# Fitting a minibinder to a strand and its neighbouring helices on YoeB

The target was the endoribonuclease YoeB: MNRTLTFTDTGWTDYLYWRHTDPATLRKVNRLIDEIRRHGNARGLGSPEPLRRNLSGWWSRRIDHEHRIVYRTDNDTVTVIAC

The starting design was a 67-residue minibinder: MVEVISKVEPLANGMALYEITVRYTGDGKEITINLSFVAKDDAASERRMAEHAEDLLDLLADLAARS

Predicted complex (target, then binder):
Amino acid sequence: MNRTLTFTDTGWTDYLYWRHTDPATLRKVNRLIDEIRRHGNARGLGSPEPLRRNLSGWWSRRIDHEHRIVYRTDNDTVTVIAC
Amino acid sequence: MVEVISKVEPLANGMALYEITVRYTGDGKEITINLSFVAKDDAASERRMAEHAEDLLDLLADLAARS
Repeated sequence: MNRTLTFTDTGWTDYLYWRHTDPATLRKVNRLIDEIRRHGNARGLGSPEPLRRNLSGWWSRRIDHEHRIVYRTDNDTVTVIAC
Repeated sequence: MVEVISKVEPLANGMALYEITVRYTGDGKEITINLSFVAKDDAASERRMAEHAEDLLDLLADLAARS
């Protein structure tokens, strides 16, 4: 079964920024979200990498040279906190 | 089939928790997107929730169209 996708307030604010500002970047964000939903934390596009310290347990993937999506998966949920 | 489920749960101090779920079911796919936020318990925040639901439905459609 596919995981439920959840946005935090900050993650959704970031998503809407791309939606209103840069459709090409939004398309990449959507592709990464689909990859995360299908493959979980560590597999798929965007060079997935675990985060440390206060974000231990969270992961990031590259959107472009300057931006990353920050997320975590568990058995039933993908949570996006930033992009 | 596309479903939109909205909840407003009052909190102390004039604030409320707003929750939106959009769900697609079809063609062997099931996709669910959740969003929640805390804001004033007022009509402006309810309008903001409705606008978010529209944006969530656009993302839902994009995910459902992928193979």

The site had two parts. The binder's third strand, around T32 to N34, paired with the target strand running from T4 to F7. Beside it, the binder's helix and tail lay across a helical surface, from target W12, Y15, L16 and R19 to N30, R31, D34, R37 and R38.

Every structure here was computed, and the effect of each substitution was inferred from the modelled interface, with nothing measured.

## The strand edge and the helix beside it

Trial 1 made I31L and H52E, and predicted affinity decreased. Binder L31 only grazed target R37, which isoleucine had rested against. E52 still touched target W12 but lost the histidine's hydrogen bond to it. A new salt bridge from binder R48 to target D9 apparently did not make up for these losses and two others along the helix.

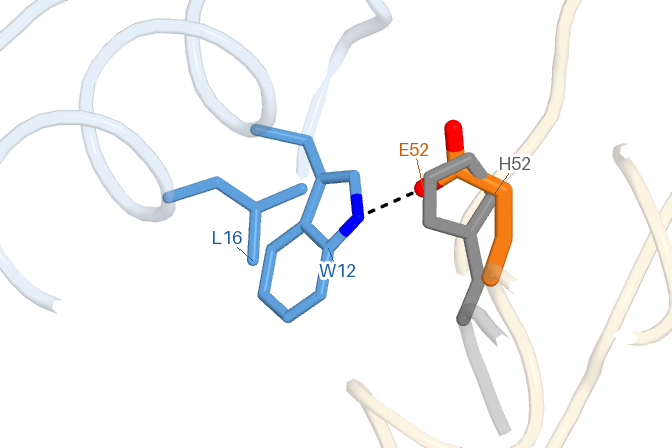
H52E near target W12 and L16, with the old side chain in gray, the new one in orange and target residues in blue. Here and below, any dashes link polar atoms that lie close in one sampled model; the discussion ignores those that don't recur across predictions.

Trial 2 combined T32Q with L59I, and predicted affinity fell sharply. The binder could no longer be placed reliably. T32 had paired with target L5 and touched T4, while L59 had nestled against target F7 and Y15. Threonine generally suits strands and leucine suits helices, so either swap may have unsettled its surroundings.

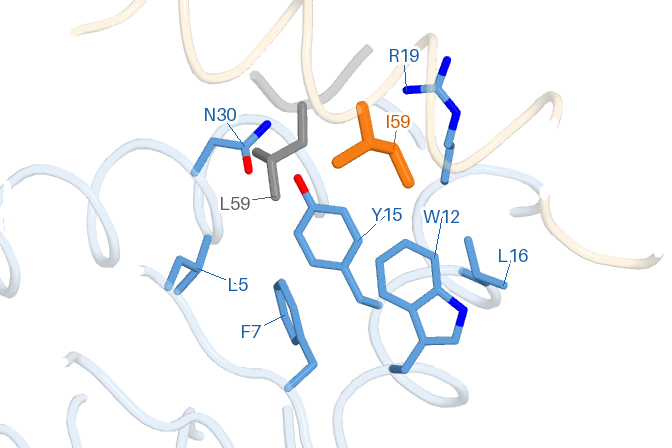
L59I among target residues including F7, W12 and Y15.

With L63H and S67D, trial 3 was predicted to bind far more weakly, and its position was uncertain. L63 had leaned on target D34, and S67 had formed a backbone hydrogen bond with target R38. Histidine made the first contact more polar, and aspartate added negative charge near an acidic target residue. Either could have hurt.

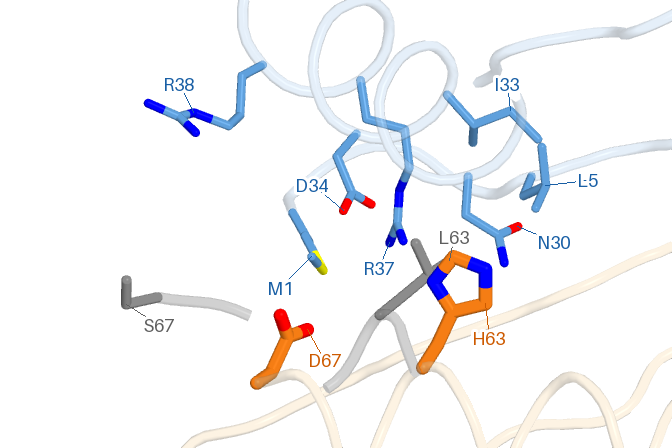
L63H and S67D near target I33, D34, R37 and R38.

## Around target W12 and R19

Trial 4 introduced D55N and L56I, which lowered predicted affinity. I56 kept the contact with target W12, and N55 still lay against W12, L16 and R19. The visible difference was that the salt bridge to R19 became a hydrogen bond, though the branched isoleucine may also have suited the helix less well.

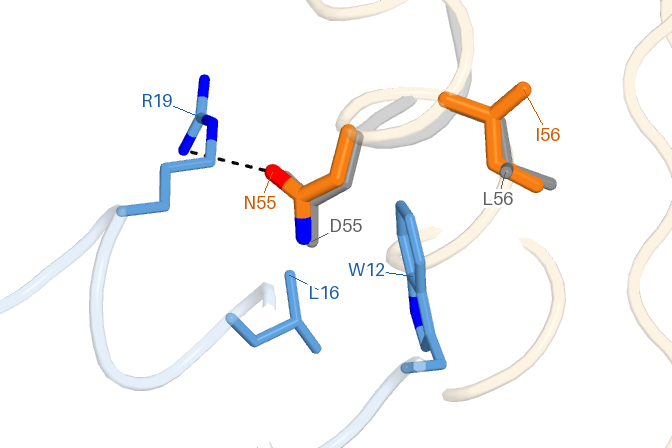
D55N and L56I beside target W12, L16 and R19.

Trial 5, L35E with H52R, was also predicted to bind more weakly. Both original residues had touched target W12, one from the strand and one from the helix. Neither replacement held a lasting contact, and the binder settled in a different position. Two charged side chains were probably poor company for the largely nonpolar tryptophan ring.

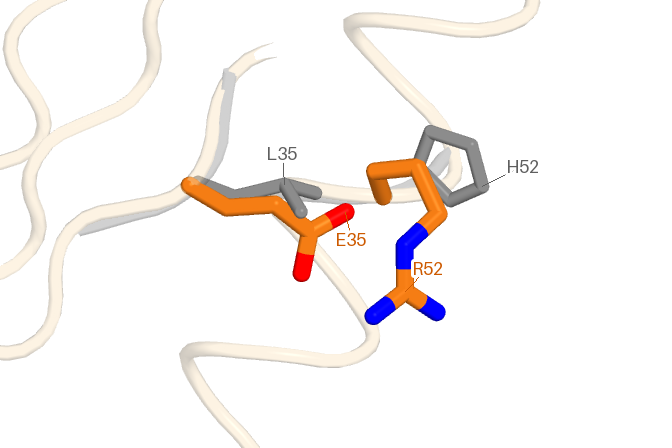
L35E and H52R, with the old binder laid onto the new pose and no target residue close enough to draw.

## The strand and the tail

In trial 6, N34R and R66K decreased predicted affinity. Binder R34 preserved the backbone pairing with target L5 and F7 and added contact with T4. K66, however, let go of target N30, R31 and D34, where the arginine had rested despite sharing R31's charge. Contacts shifted elsewhere too, with binder D62 replacing D55 in a salt bridge to target R19.

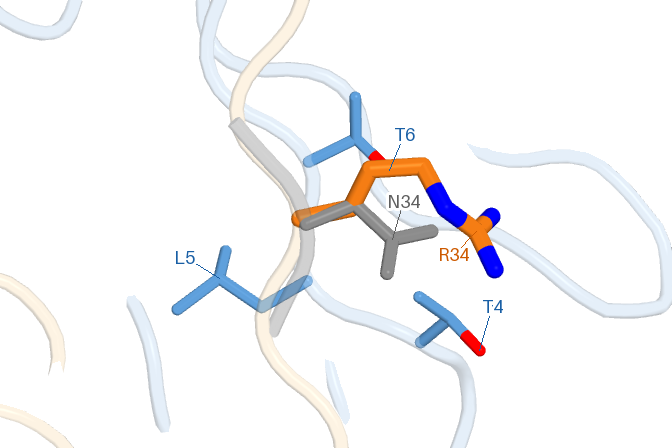
N34R alongside target T4, L5 and T6.

Trial 7 paired F37H with R66G, and predicted affinity dropped steeply, leaving no dependable model of the complex. Glycine removed the side chain that had covered target N30, R31 and D34. Binder F37 had made no consistent target contact, so any harm there may have come through the binder's own fold.

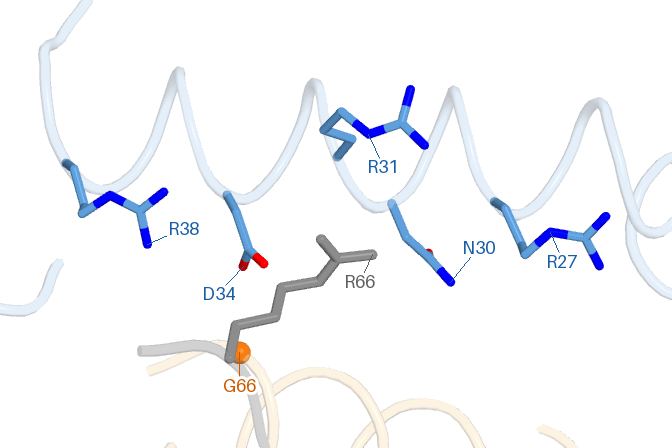
R66G near target N30, R31 and D34.

## The middle of the binder's helix

Trial 8 made D58L and L59I and was predicted to bind more weakly, with no clear placement. Leucine could not reproduce D58's salt bridge to target R19, and isoleucine reshaped the side chain facing target F7 and Y15. Both trials containing L59I had now fared badly, though neither tested it alone.

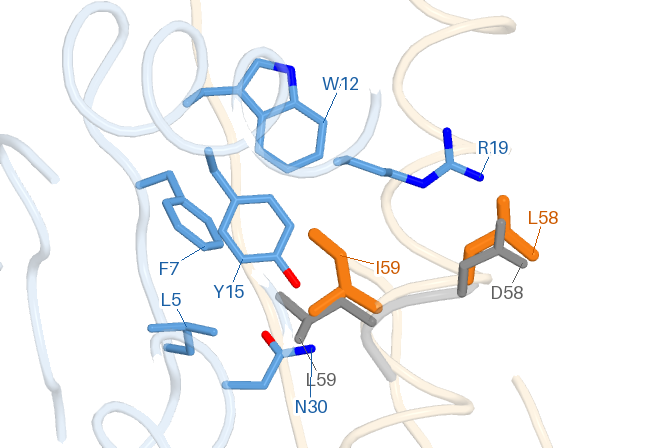
L59I and D58L near target F7, Y15 and R19.

Predicted affinity decreased in trial 9, which carried L56I and D58E. Both were conservative swaps, keeping a nonpolar group for target W12 and a negative charge for R19, yet the binding position became uncertain. I56 had still reached W12 in trial 4, so the longer glutamate, or the combination, may have been the difficulty.

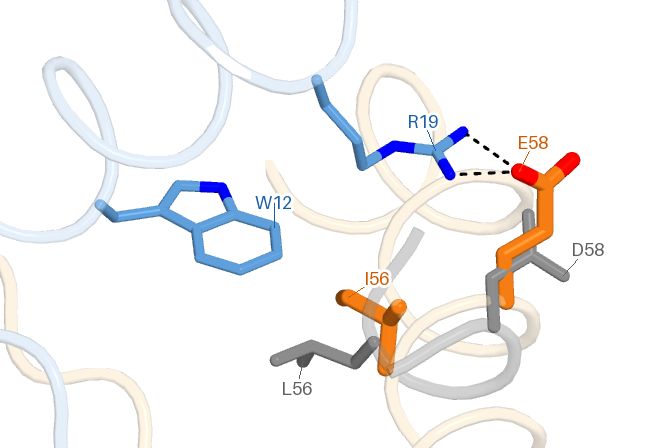
D58E and L56I beside target W12 and R19.

Trial 10 brought L59F and S67D, and a large decrease in predicted affinity. No trustworthy arrangement emerged. Phenylalanine may have been too bulky for leucine's place against target F7 and Y15, but S67D, at the contact with target R38, had also been part of the steep drop in trial 3.

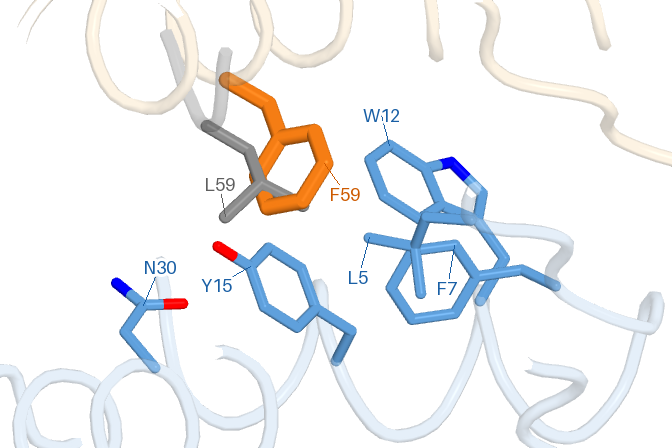
L59F among target residues including F7, W12 and Y15.

With L56F and D62E, trial 11 was predicted to bind much more weakly, again without a settled position. L56 had sat against target W12, and D62 against target N30. Both replacements were larger, so crowding was a possible cause.

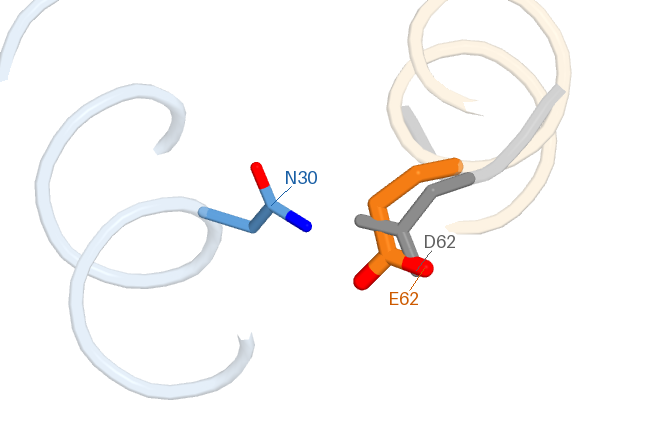
D62E next to target N30.

Trial 12 made V38I and D55A, and predicted affinity increased greatly. Binder residue 38 had no regular target contact before or after. A55 still touched target W12 and R19, but gave up L16 and the salt bridge. Binder N34 traded its backbone pairing with target F7 for a hydrogen bond to T6, while binder I33 left F7 and H52 stopped pressing against W12.

The contacts alone did not explain the gain. Alanine favors helices and avoids burying a charge beside a tryptophan, while I38 may have firmed up the fold. Both substitutions were carried forward in the new running best.

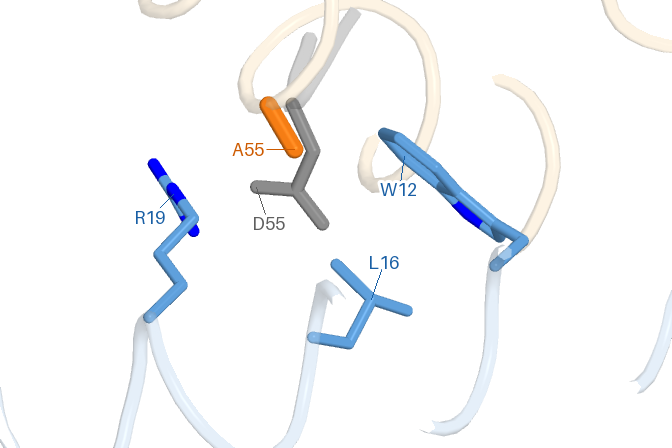
D55A facing target W12, L16 and R19.

## The strand pairing and the patch around target N30

Trial 13 added I33V and D62N to that design, and predicted affinity fell a long way. Binder V33 touched target F7 as well as L5, and N62 stayed against target N30. Binder N34 returned to pairing with F7, losing its contacts with T4 and T6, and L59 slipped away from N30. The earlier strand arrangement may have been the less favorable one.

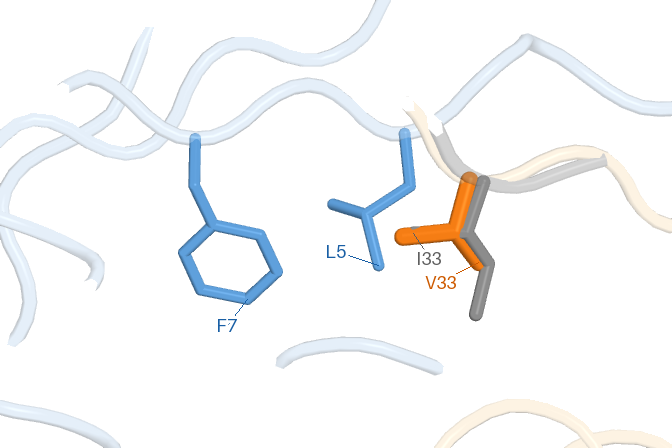
I33V beside target L5 and F7.

Trial 14, E30R with L56E, was predicted to bind far more weakly and could not be positioned with confidence. Binder E30 had met target N2 through a backbone hydrogen bond, which need not depend on its charge. L56E put a charge where leucine had covered target W12, making it the likelier culprit.

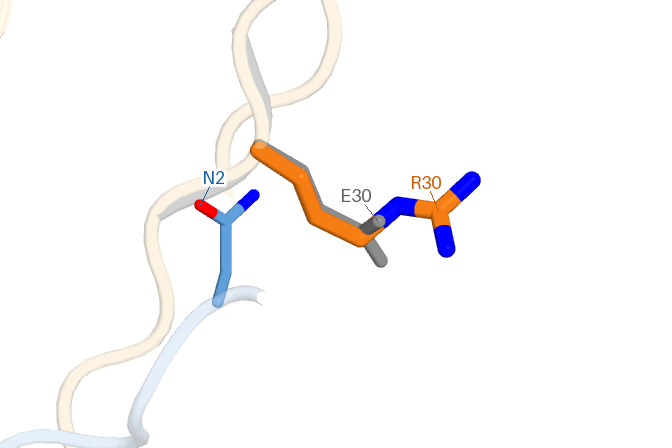
E30R near target N2, with the variant laid onto the earlier design's pose.

In trial 15, N34D and A44E left predicted affinity essentially unchanged, and neither was kept. Binder D34 made the same contacts with target T4, L5 and T6 as asparagine had, probably because the two are alike in shape and the hydrogen bonds involved backbone. Residue 44 held no lasting target contact in either form.

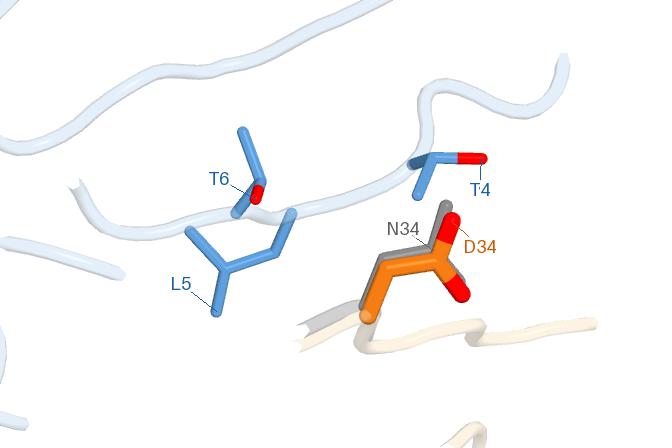
N34D alongside target T4, L5 and T6.

Trial 16 made I33F and D62T, and predicted affinity decreased sharply. Binder F33 reached past target L5 to F7 and W12, while T62 hardly met target N30. As in trial 13, binder N34 exchanged its T6 hydrogen bond for pairing with F7, and L59 lost N30. A broader nonpolar contact did not ensure a better prediction.

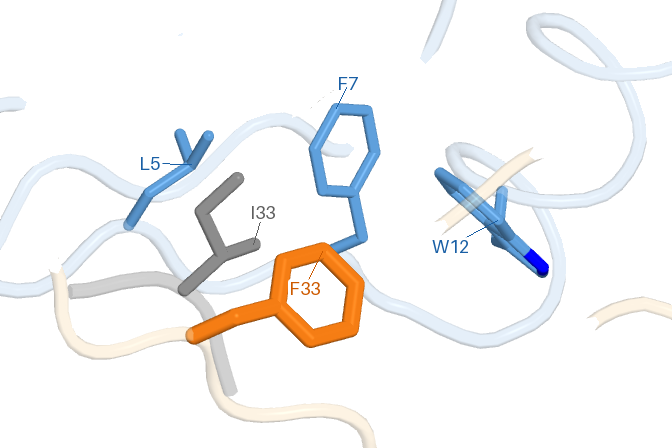
I33F near target L5, F7 and W12.

With S36R and R66M, trial 17 was predicted to bind more tightly. Binder R36 only brushed target D9, as serine had. M66 kept the contacts with target R31 and D34 and added N30, while binder D62 now formed a hydrogen bond to N30 and binder N34 released target T4. Methionine plausibly helped by offering a long side chain without a positive charge beside R31, though R36 may have contributed. Both substitutions joined the running best.

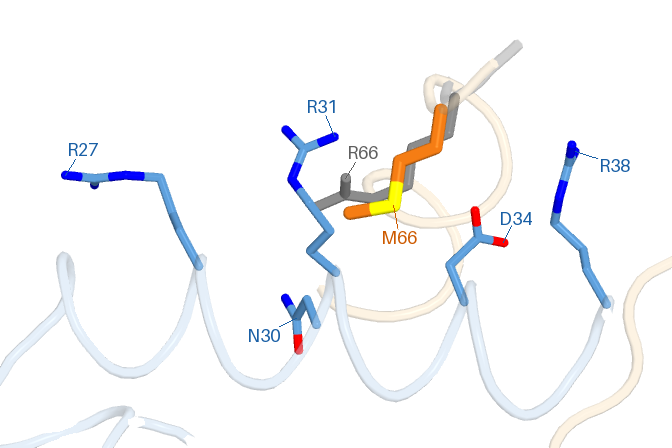
R66M near target N30, R31 and D34.

Trial 18 introduced N34E and L63K, and predicted affinity plunged, with no reliable placement. Binder N34 had hydrogen-bonded to target L5 and T6, and L63 had rested on target I33 and D34. Since position 34 had accepted a negative charge in trial 15, suspicion fell more on lysine against the nonpolar target I33, although glutamate's extra length could also have mattered.

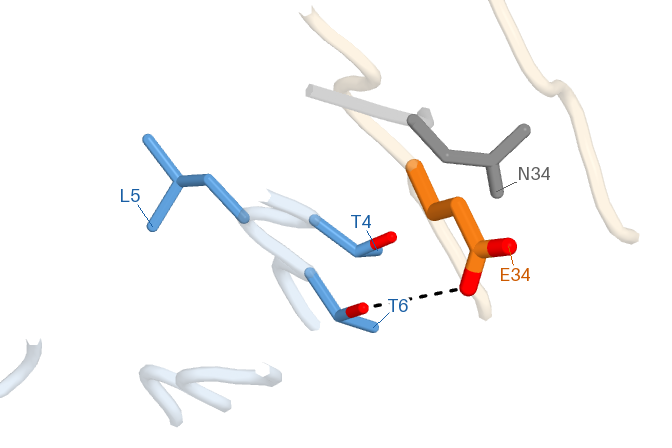
N34E alongside target T4, L5 and T6.

## The whole interface

The best design overall came from trial 17 and carried S36R, V38I, D55A and R66M. It had a confidently modelled interface and was predicted to bind far more tightly than the start.

Its sequence was: MVEVISKVEPLANGMALYEITVRYTGDGKEITINLRFIAKDDAASERRMAEHAEALLDLLADLAAMS

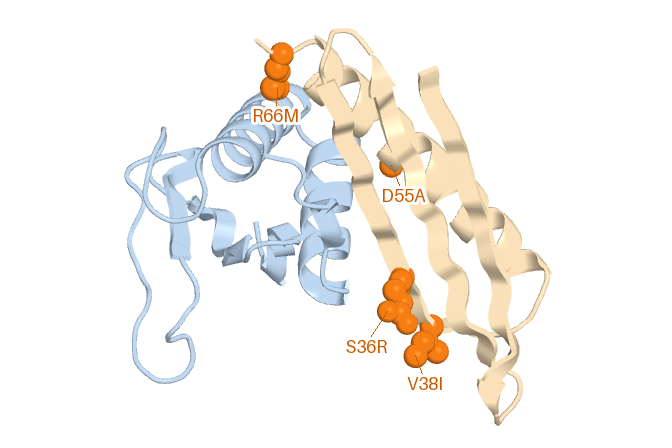
The final complex, with the target in pale blue, the binder in pale orange and the side chains that differ from the start as orange spheres.

Because substitutions came in pairs, the preferences at single positions remain inferences. Along the strand, the predictions favor backbone bonds from binder T32 and N34 to target L5 and T6, with isoleucines at binder 31 and 33 against target R37 and L5. Position 34 tolerated aspartate as well as asparagine.

Around target W12, they favor leucines at binder 35 and 56, a hydrogen-bonding histidine at 52 and a small alanine at 55, with D58 supplying the salt bridge to target R19. Further along, they favor L59 against target F7, Y15 and N30, a short acidic D62 bonding to N30, and L63 against target I33 and D34. A long, uncharged methionine at 66 suited the surface of target N30, R31 and D34.

The predictions argue against new charges around target W12, polar replacements for binder L63, and removing the side chain at 66. They also discourage reshaping the helix leucines, since every design with isoleucine or phenylalanine at 56 or 59 was predicted to bind more weakly.